Researcher: The target is a nucleotidyltransferase domain-containing protein from Saccharophagus degradans.

Target sequence: MAIFEQTIDEVARLIQQAGNVAVCWLYGSRAKGTFTSASDIDLAVAFSDERNAKGLMAESPVATLEFSLSQVLSLPVSVVDINRAPVPLAYSVISDGVVIFSRDALRLRAEQHRVWSLWESYKYEFEAHRQ

Starting binder: PPSLEERIDELFEEEFAPLFIEKLRRVRRAVAALRARGDARAARDLYRRKVSRVIRQYKRHRRHFRDMMLSVEREQ

The predicted pose of the binder on its target:
């Protein structure tokens, strides 16, 4: 328990230091408490608009975060951009995940509302094609 | 006409394939970098570990997606 909390605190510090993340969620087995010591750390992020270096970097910001976090933590880290994730994945993040870092509470609420709305439409389209 | 399970599987592949294709592309780049340095054993070991992890992630997401969509169906 304490080691898990220390790891999450360290993820939050590293995300803050990266400077390009507005909101970070933990999801997957670690958020649900079903993880092992070998389990991936599953993160979803909402990037800050200005610091994403709109095409300035050779590597994607997701790949950069995955590499740097994995190196420091010595654990496998998976990062997804919540604005580019499949809608069902994004919904799992906001409904089952845990916010572990936020520098922008308005952005957090906006992402939650956006994803909720997308999920309602997704369910409707799925049900409509059942016929 | 496709069964409900076939529709769910097709939808999963359509929605999630770009995510996992990107993960595999990153594995290929990391492996290629090790090969370029002449470290074929390290490249092979990295490939095996990373592809294995991506496959486990894929299966886990597929199962979760199936559960979500079956739950939507039951609400009918």
């Amino acid at each position: 328990m304490a080691i898990f909390e220390q790891t999450i605190d360290e993820v939050a510090r590293l995300i803050q230091q990266a400077g390009n993340v507005a909101v970070c969620w933990l999801y997957g087995s670690r958020a649900k408490g079903t993880f092992t010591s070998a389990s991936d750390i599953d993160l979803a992020v909402a990037f800050s608009d200005e610091r994403n270096a709109k095409g300035l970097m050779a590597e994607s910001p997701v790949a950069t975060l995955e590499f740097s976090l994995s190196q420091v933590l010595s654990l496998p880290v998976s990062v997804v951009d919540i604005n580019r994730a499949p809608v069902p994945l994004a919904y799992s993040v906001i409904s089952d995940g845990v916010v572990i870092f936020s520098r922008d509470a308005l952005r957090l609420r906006a992402e939650q509302h956006r994803v909720w709305s997308l999920w309602e439409s997704y369910k409707y389209e799925f049900e409509a094609h059942r016929q | 006409p496709p069964s409900l399970e076939e529709r769910i599987d097709e939808l999963f592949e359509e929605e999630f394939a770009p995510l996992f294709i990107e993960k595999l592309r990153r594995v290929r780049r990391a492996v290629a970098a090790l090969r370029a340095r002449g470290d074929a054993r390290a490249a092979r070991d990295l490939y095996r570990r990373k592809v294995s992890r991506v496959i486990r992630q894929y299966k886990r997401h597929r199962r979760h997606f199936r559960d979500m969509m079956l739950s939507v169906e039951r609400e009918q």

What is the site like?

Modeller: The binder's two helices cover a hydrophobic patch formed by target Pro86, Pro88, Leu89, Trp119, Tyr122 and Phe126. Nearby lie the target's acidic Asp40, Asp42 and Glu66. All structures and outcomes here are predictions, with none measured experimentally.

Researcher: What does the binder trial Phe16→Arg/Gln57→Thr/Met68→Gln/Gln76→Asp do?

Modeller: It is predicted to be severely damaging, and no reliable pose emerges. Binder Phe16 originally rests on target Pro86 and Leu89, and binder Met68 on target Pro88 and Trp119. Polar replacements probably suit these surfaces poorly.

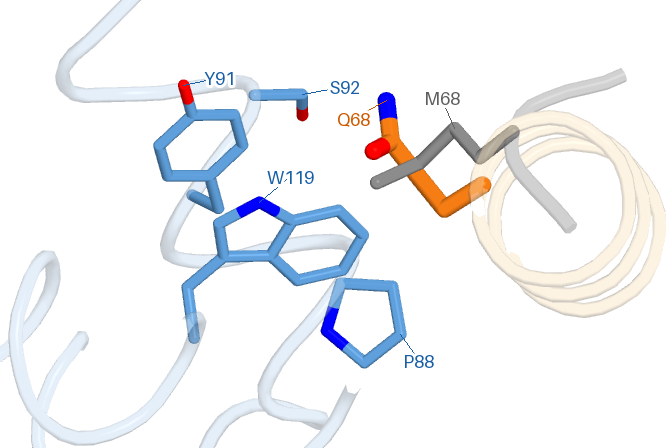
Met68→Gln near target Pro88 and Trp119, with the old side chain gray, the new one orange and target residues blue. Dashes in these pictures mark polar contacts in a single prediction; only those that persist from model to model count as bonds in the text.

Researcher: And Glu15→Gln/Phe16→Leu/Gln57→Asn/Phe65→Tyr?

Modeller: A large predicted loss. Binder Gln15 and Tyr65 hydrogen-bond to target Tyr122, but binder Leu11 leaves that ring, and Leu16 trades target Leu89 for Pro88. The new polar bonds may not repay the altered packing.

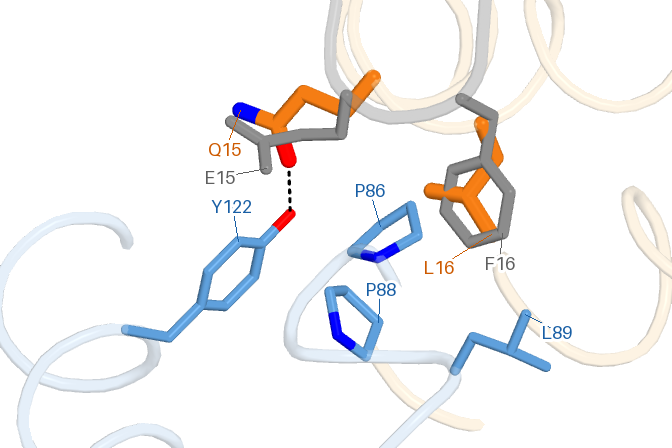
Phe16→Leu and Glu15→Gln with target Pro86, Pro88, Leu89 and Tyr122.

Researcher: What about Arg26→Phe/Glu73→Gln?

Modeller: The pair is predicted to be deleterious. Binder Arg26 forms a salt bridge with target Glu66, and binder Glu73 with target Arg130. The uncharged replacements still touch the target but cannot pair charges, which may explain the loss.

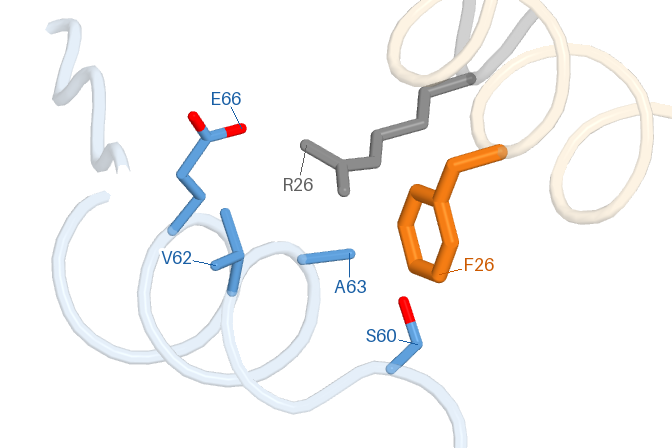
Arg26→Phe beside target Val62, Ala63 and Glu66.

Researcher: How does Leu19→Tyr/Phe65→His/Met69→Glu/Gln76→Leu fare?

Modeller: It is predicted to destabilize the complex greatly, leaving the binder's placement uncertain. Binder Phe65 and Met69 normally cover target Pro88, Tyr122 and Phe126 between them, where burying polar or charged groups is probably costly.

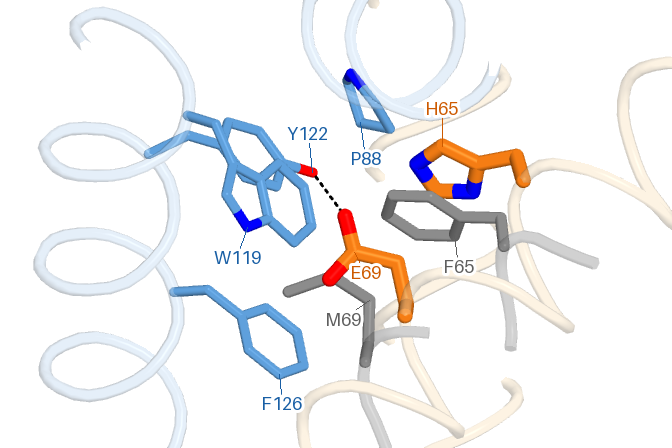
Met69→Glu and Phe65→His with target Pro88, Trp119, Tyr122 and Phe126.

Researcher: And Glu15→Asp/Phe16→Gly?

Modeller: That is predicted to be very harmful. Binder Asp15 gains a hydrogen bond to target Tyr122, but Gly16 only grazes target Pro86 and loses Leu89. Glycine removes the ring and tends to weaken helices, making it the likelier cause.

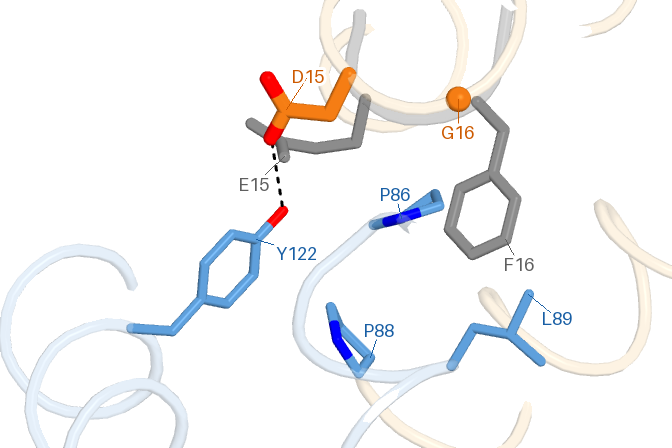
Glu15→Asp and Phe16→Gly with target Pro86, Leu89 and Tyr122.

Researcher: What happens with Leu4→Met/Lys23→Glu?

Modeller: A steep loss is predicted. Binder Met4 makes fuller contact with target Phe126, but position 23 gives up its hydrogen bond to target Ser78 and puts a negative charge near target Glu66. Repulsion plausibly outweighs the added packing.

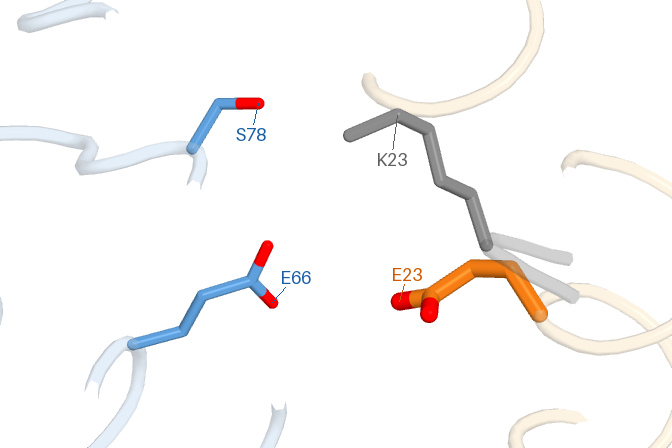
Lys23→Glu near target Glu66 and Ser78.

Researcher: What about Arg7→His/Glu15→Asp?

Modeller: This is predicted to be beneficial, and it becomes the current lead. Binder Arg7 lies against target Arg130, a like charge, whereas His7 meets target Phe126 and hydrogen-bonds to His129. Binder Asp15 adds a hydrogen bond to target Tyr122. Either could contribute, and Asp15's presence here further implicates Gly16 in the earlier loss.

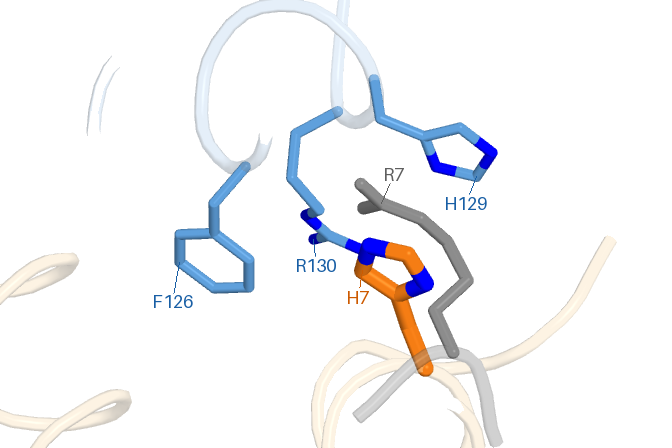
Arg7→His with target Phe126, His129 and Arg130.

Researcher: On that lead, what does Arg60→Gln/Gln76→Met do?

Modeller: It is predicted to be neutral, so the lead stands. Binder position 60 loses its salt bridge to target Asp42, while Met76 touches target Glu127 without the former hydrogen bond. Neither bond seems essential.

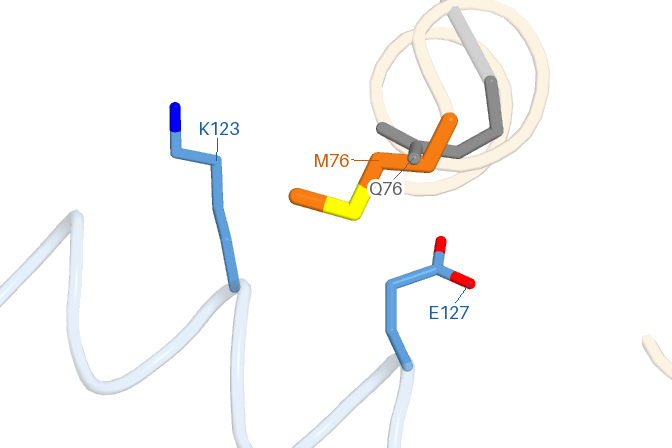
Gln76→Met beside target Lys123 and Glu127.

Researcher: And Leu4→Ala/Ile8→Leu/Leu19→Ala/Arg26→Glu?

Modeller: The prediction is strongly deleterious. Binder Leu8 keeps contact with target Phe126, but Ala4 and His7 lose it. Binder Glu26 forfeits the salt bridge to target Glu66. Thinner packing and an acid facing an acidic region may both matter.

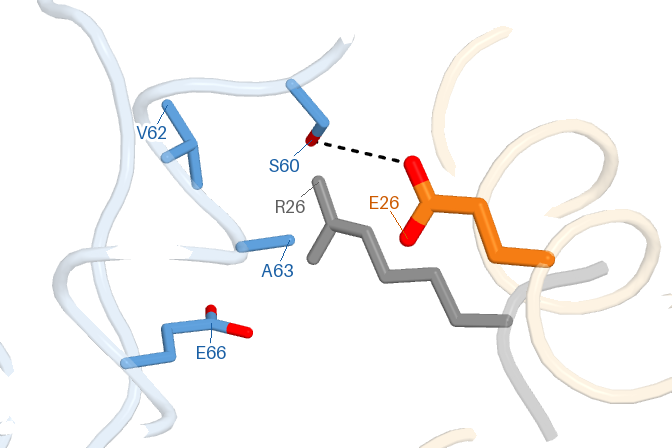
Arg26→Glu near target Ser60, Ala63 and Glu66.

Researcher: How about Arg26→Ser/Ala30→Arg/Arg53→Asp/Gln57→Leu?

Modeller: A predicted gain, making this the current lead. Binder Ser26 drops the bridge to target Glu66, but Arg30, where alanine made no lasting contact, pairs with target Glu59 and leans on Phe67. Binder Asp53 and Leu57 give up bonds to target Asp40, with Leu57 settling against target Ser78. Binder Arg56 and Arg60 now engage that aspartate. The positive charges seem to find new partners, though no replacement can be credited alone.

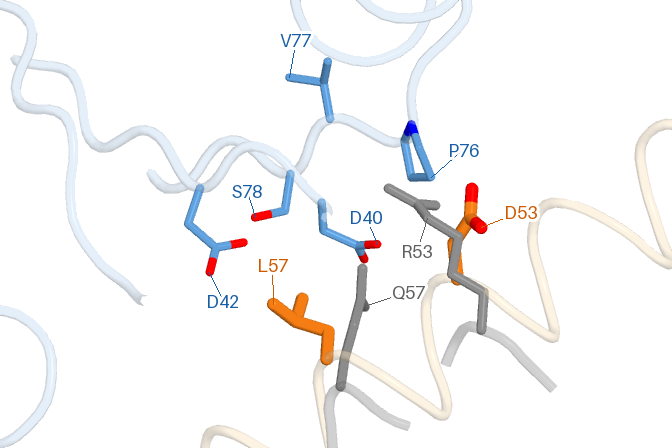
Arg53→Asp and Gln57→Leu with target Asp40, Pro76 and Ser78.

Researcher: From there, what about Ile8→Val/Met68→Glu/Met69→Arg/Glu73→Arg?

Modeller: It is predicted to be highly damaging, with no dependable binding arrangement. The binder's methionines cover target Pro88, Trp119, Tyr122 and Phe126. Charged groups there would probably shed water with little compensation.

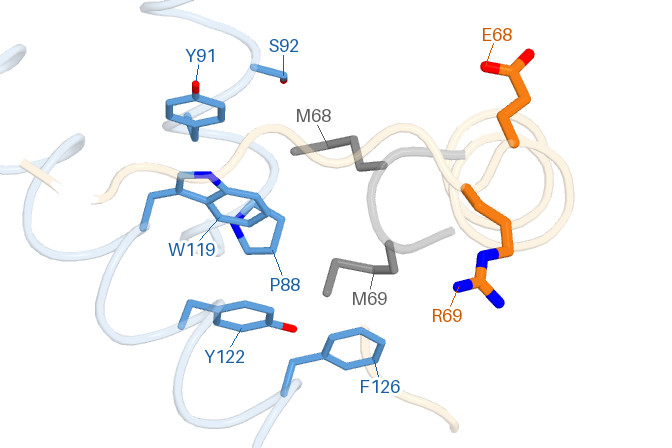
Met68→Glu and Met69→Arg, laid onto the earlier design's pose, near target Pro88, Trp119, Tyr122 and Phe126.

Researcher: And Leu11→Phe/Asp15→Glu/Arg60→Glu/His61→Ser?

Modeller: A major predicted loss, again without a trustworthy pose. In the lead, binder Leu11 touches target Phe126, His61 touches target Tyr27 and Leu89, and Arg60 pairs with target Asp40 and Asp42. Crowding, lost packing or charge reversal could each be responsible.

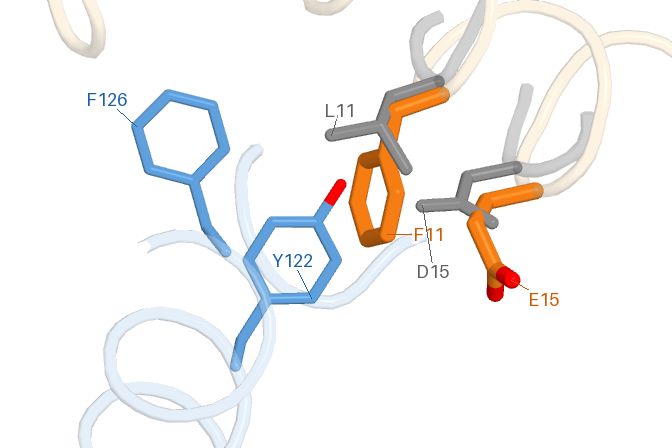
Leu11→Phe and Asp15→Glu, laid onto the earlier design's pose, with target Tyr122 and Phe126.

Researcher: What does Asp15→Thr/Arg60→Glu do?

Modeller: It is predicted to destabilize the complex. Binder Thr15 keeps the hydrogen bond to target Tyr122 and adds packing, but Glu60 loses the salt bridges and sits close to target Asp42. Since glutamine was tolerated at 60 in an earlier lead, repulsion may matter more than the missing bridges.

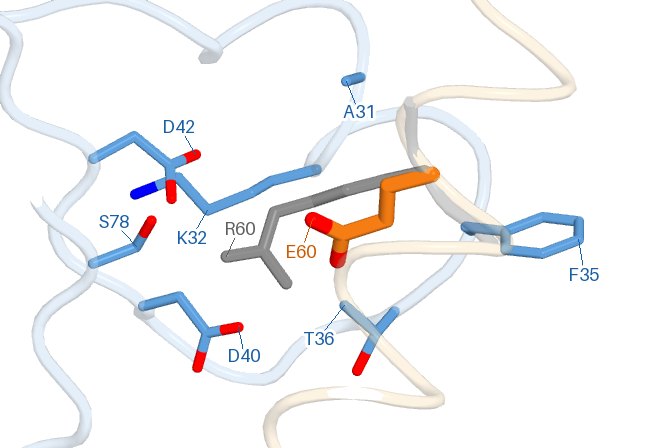
Arg60→Glu near target Asp40 and Asp42.

Researcher: What about Asp67→Arg/Glu73→Ala?

Modeller: The pair is predicted to be harmless, and the lead is unchanged. Binder position 67 has no persistent target contact either way. Binder Glu73 by now only brushes target Phe126 and Arg130, so alanine probably sacrifices little.

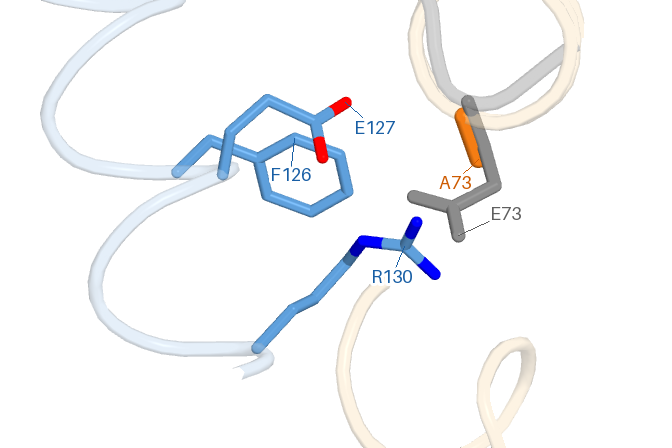
Glu73→Ala beside target Phe126, Glu127 and Arg130.

Researcher: And Phe16→Ile/Arg30→Leu/Lys50→Leu/His64→Tyr?

Modeller: That is predicted to be harmful. Binder Ile16 misses target Leu89, and Tyr64 leaves target Ser92. Binder Leu30 exchanges the bridge to target Glu59 for contact with target Leu56 and Ala63. The new hydrophobic contacts apparently fall short of compensating.

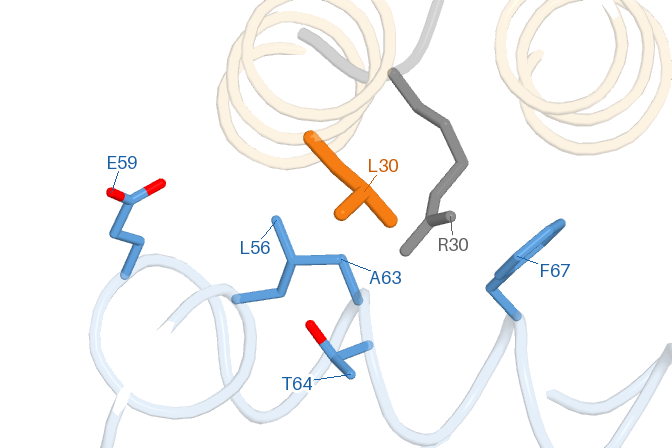
Arg30→Leu with target Leu56, Glu59, Ala63 and Phe67.

Researcher: How does Phe16→Tyr/Lys50→Arg fare?

Modeller: It is predicted to be tolerated, without displacing the lead. Binder Tyr16 retains target Pro86 and Leu89 and hydrogen-bonds to the latter's backbone. Binder Arg50 pairs with target Glu66, which lysine barely reached. The contacts do not explain why these additions bring no gain.

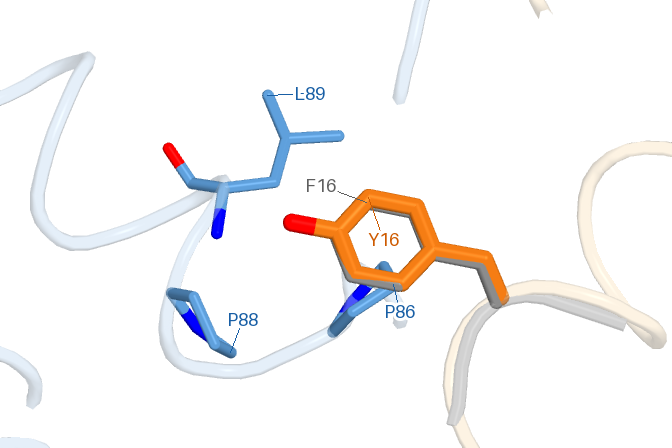
Phe16→Tyr with target Pro86, Pro88 and Leu89.

Researcher: Which design is best overall?

Modeller: The one carrying Arg7→His/Glu15→Asp/Arg26→Ser/Ala30→Arg/Arg53→Asp/Gln57→Leu. It shows a large predicted gain over the start, with a confidently modelled interface.

Final binder: PPSLEEHIDELFEEDFAPLFIEKLRSVRRRVAALRARGDARAARDLYRRKVSDVIRLYKRHRRHFRDMMLSVEREQ

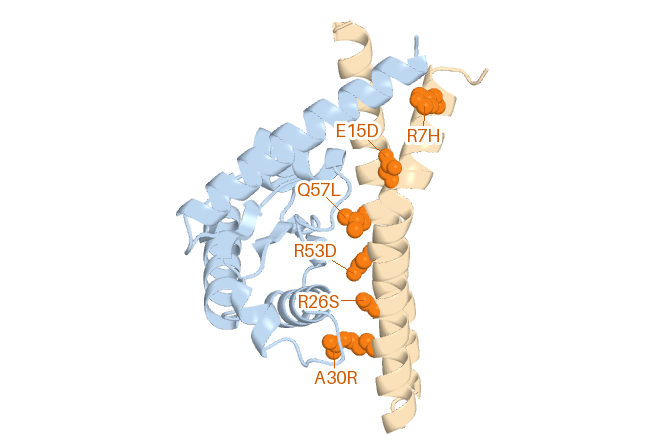
The whole final complex, with the target pale blue, the binder pale orange and side chains that differ from the start as orange spheres.

Researcher: What does this target want from a binder?

Modeller: The predictions favor an aromatic ring at binder position 16, reaching target Pro86 and Leu89, and hydrophobic side chains at binder 8, 11, 65, 68, 69 and 72 over target Pro88, Trp119, Tyr122 and Phe126. At that patch's edge, they favor binder His7 against target His129 and a short hydrogen-bonding residue at binder 15 for target Tyr122.

Across the acidic region, the favored arrangement has binder Lys23 by target Glu66, binder Arg30 by target Glu59, and binder Arg56 and Arg60 by target Asp40, with binder Leu57 against target Ser78. Binder positions 67, 73 and 76 look more permissive.

The predictions argue against acids at binder 23, 26 or 60, a non-aromatic residue at 16, and polar replacements at 65, 68 or 69. Because replacements always come in groups, each single-position preference remains an inference.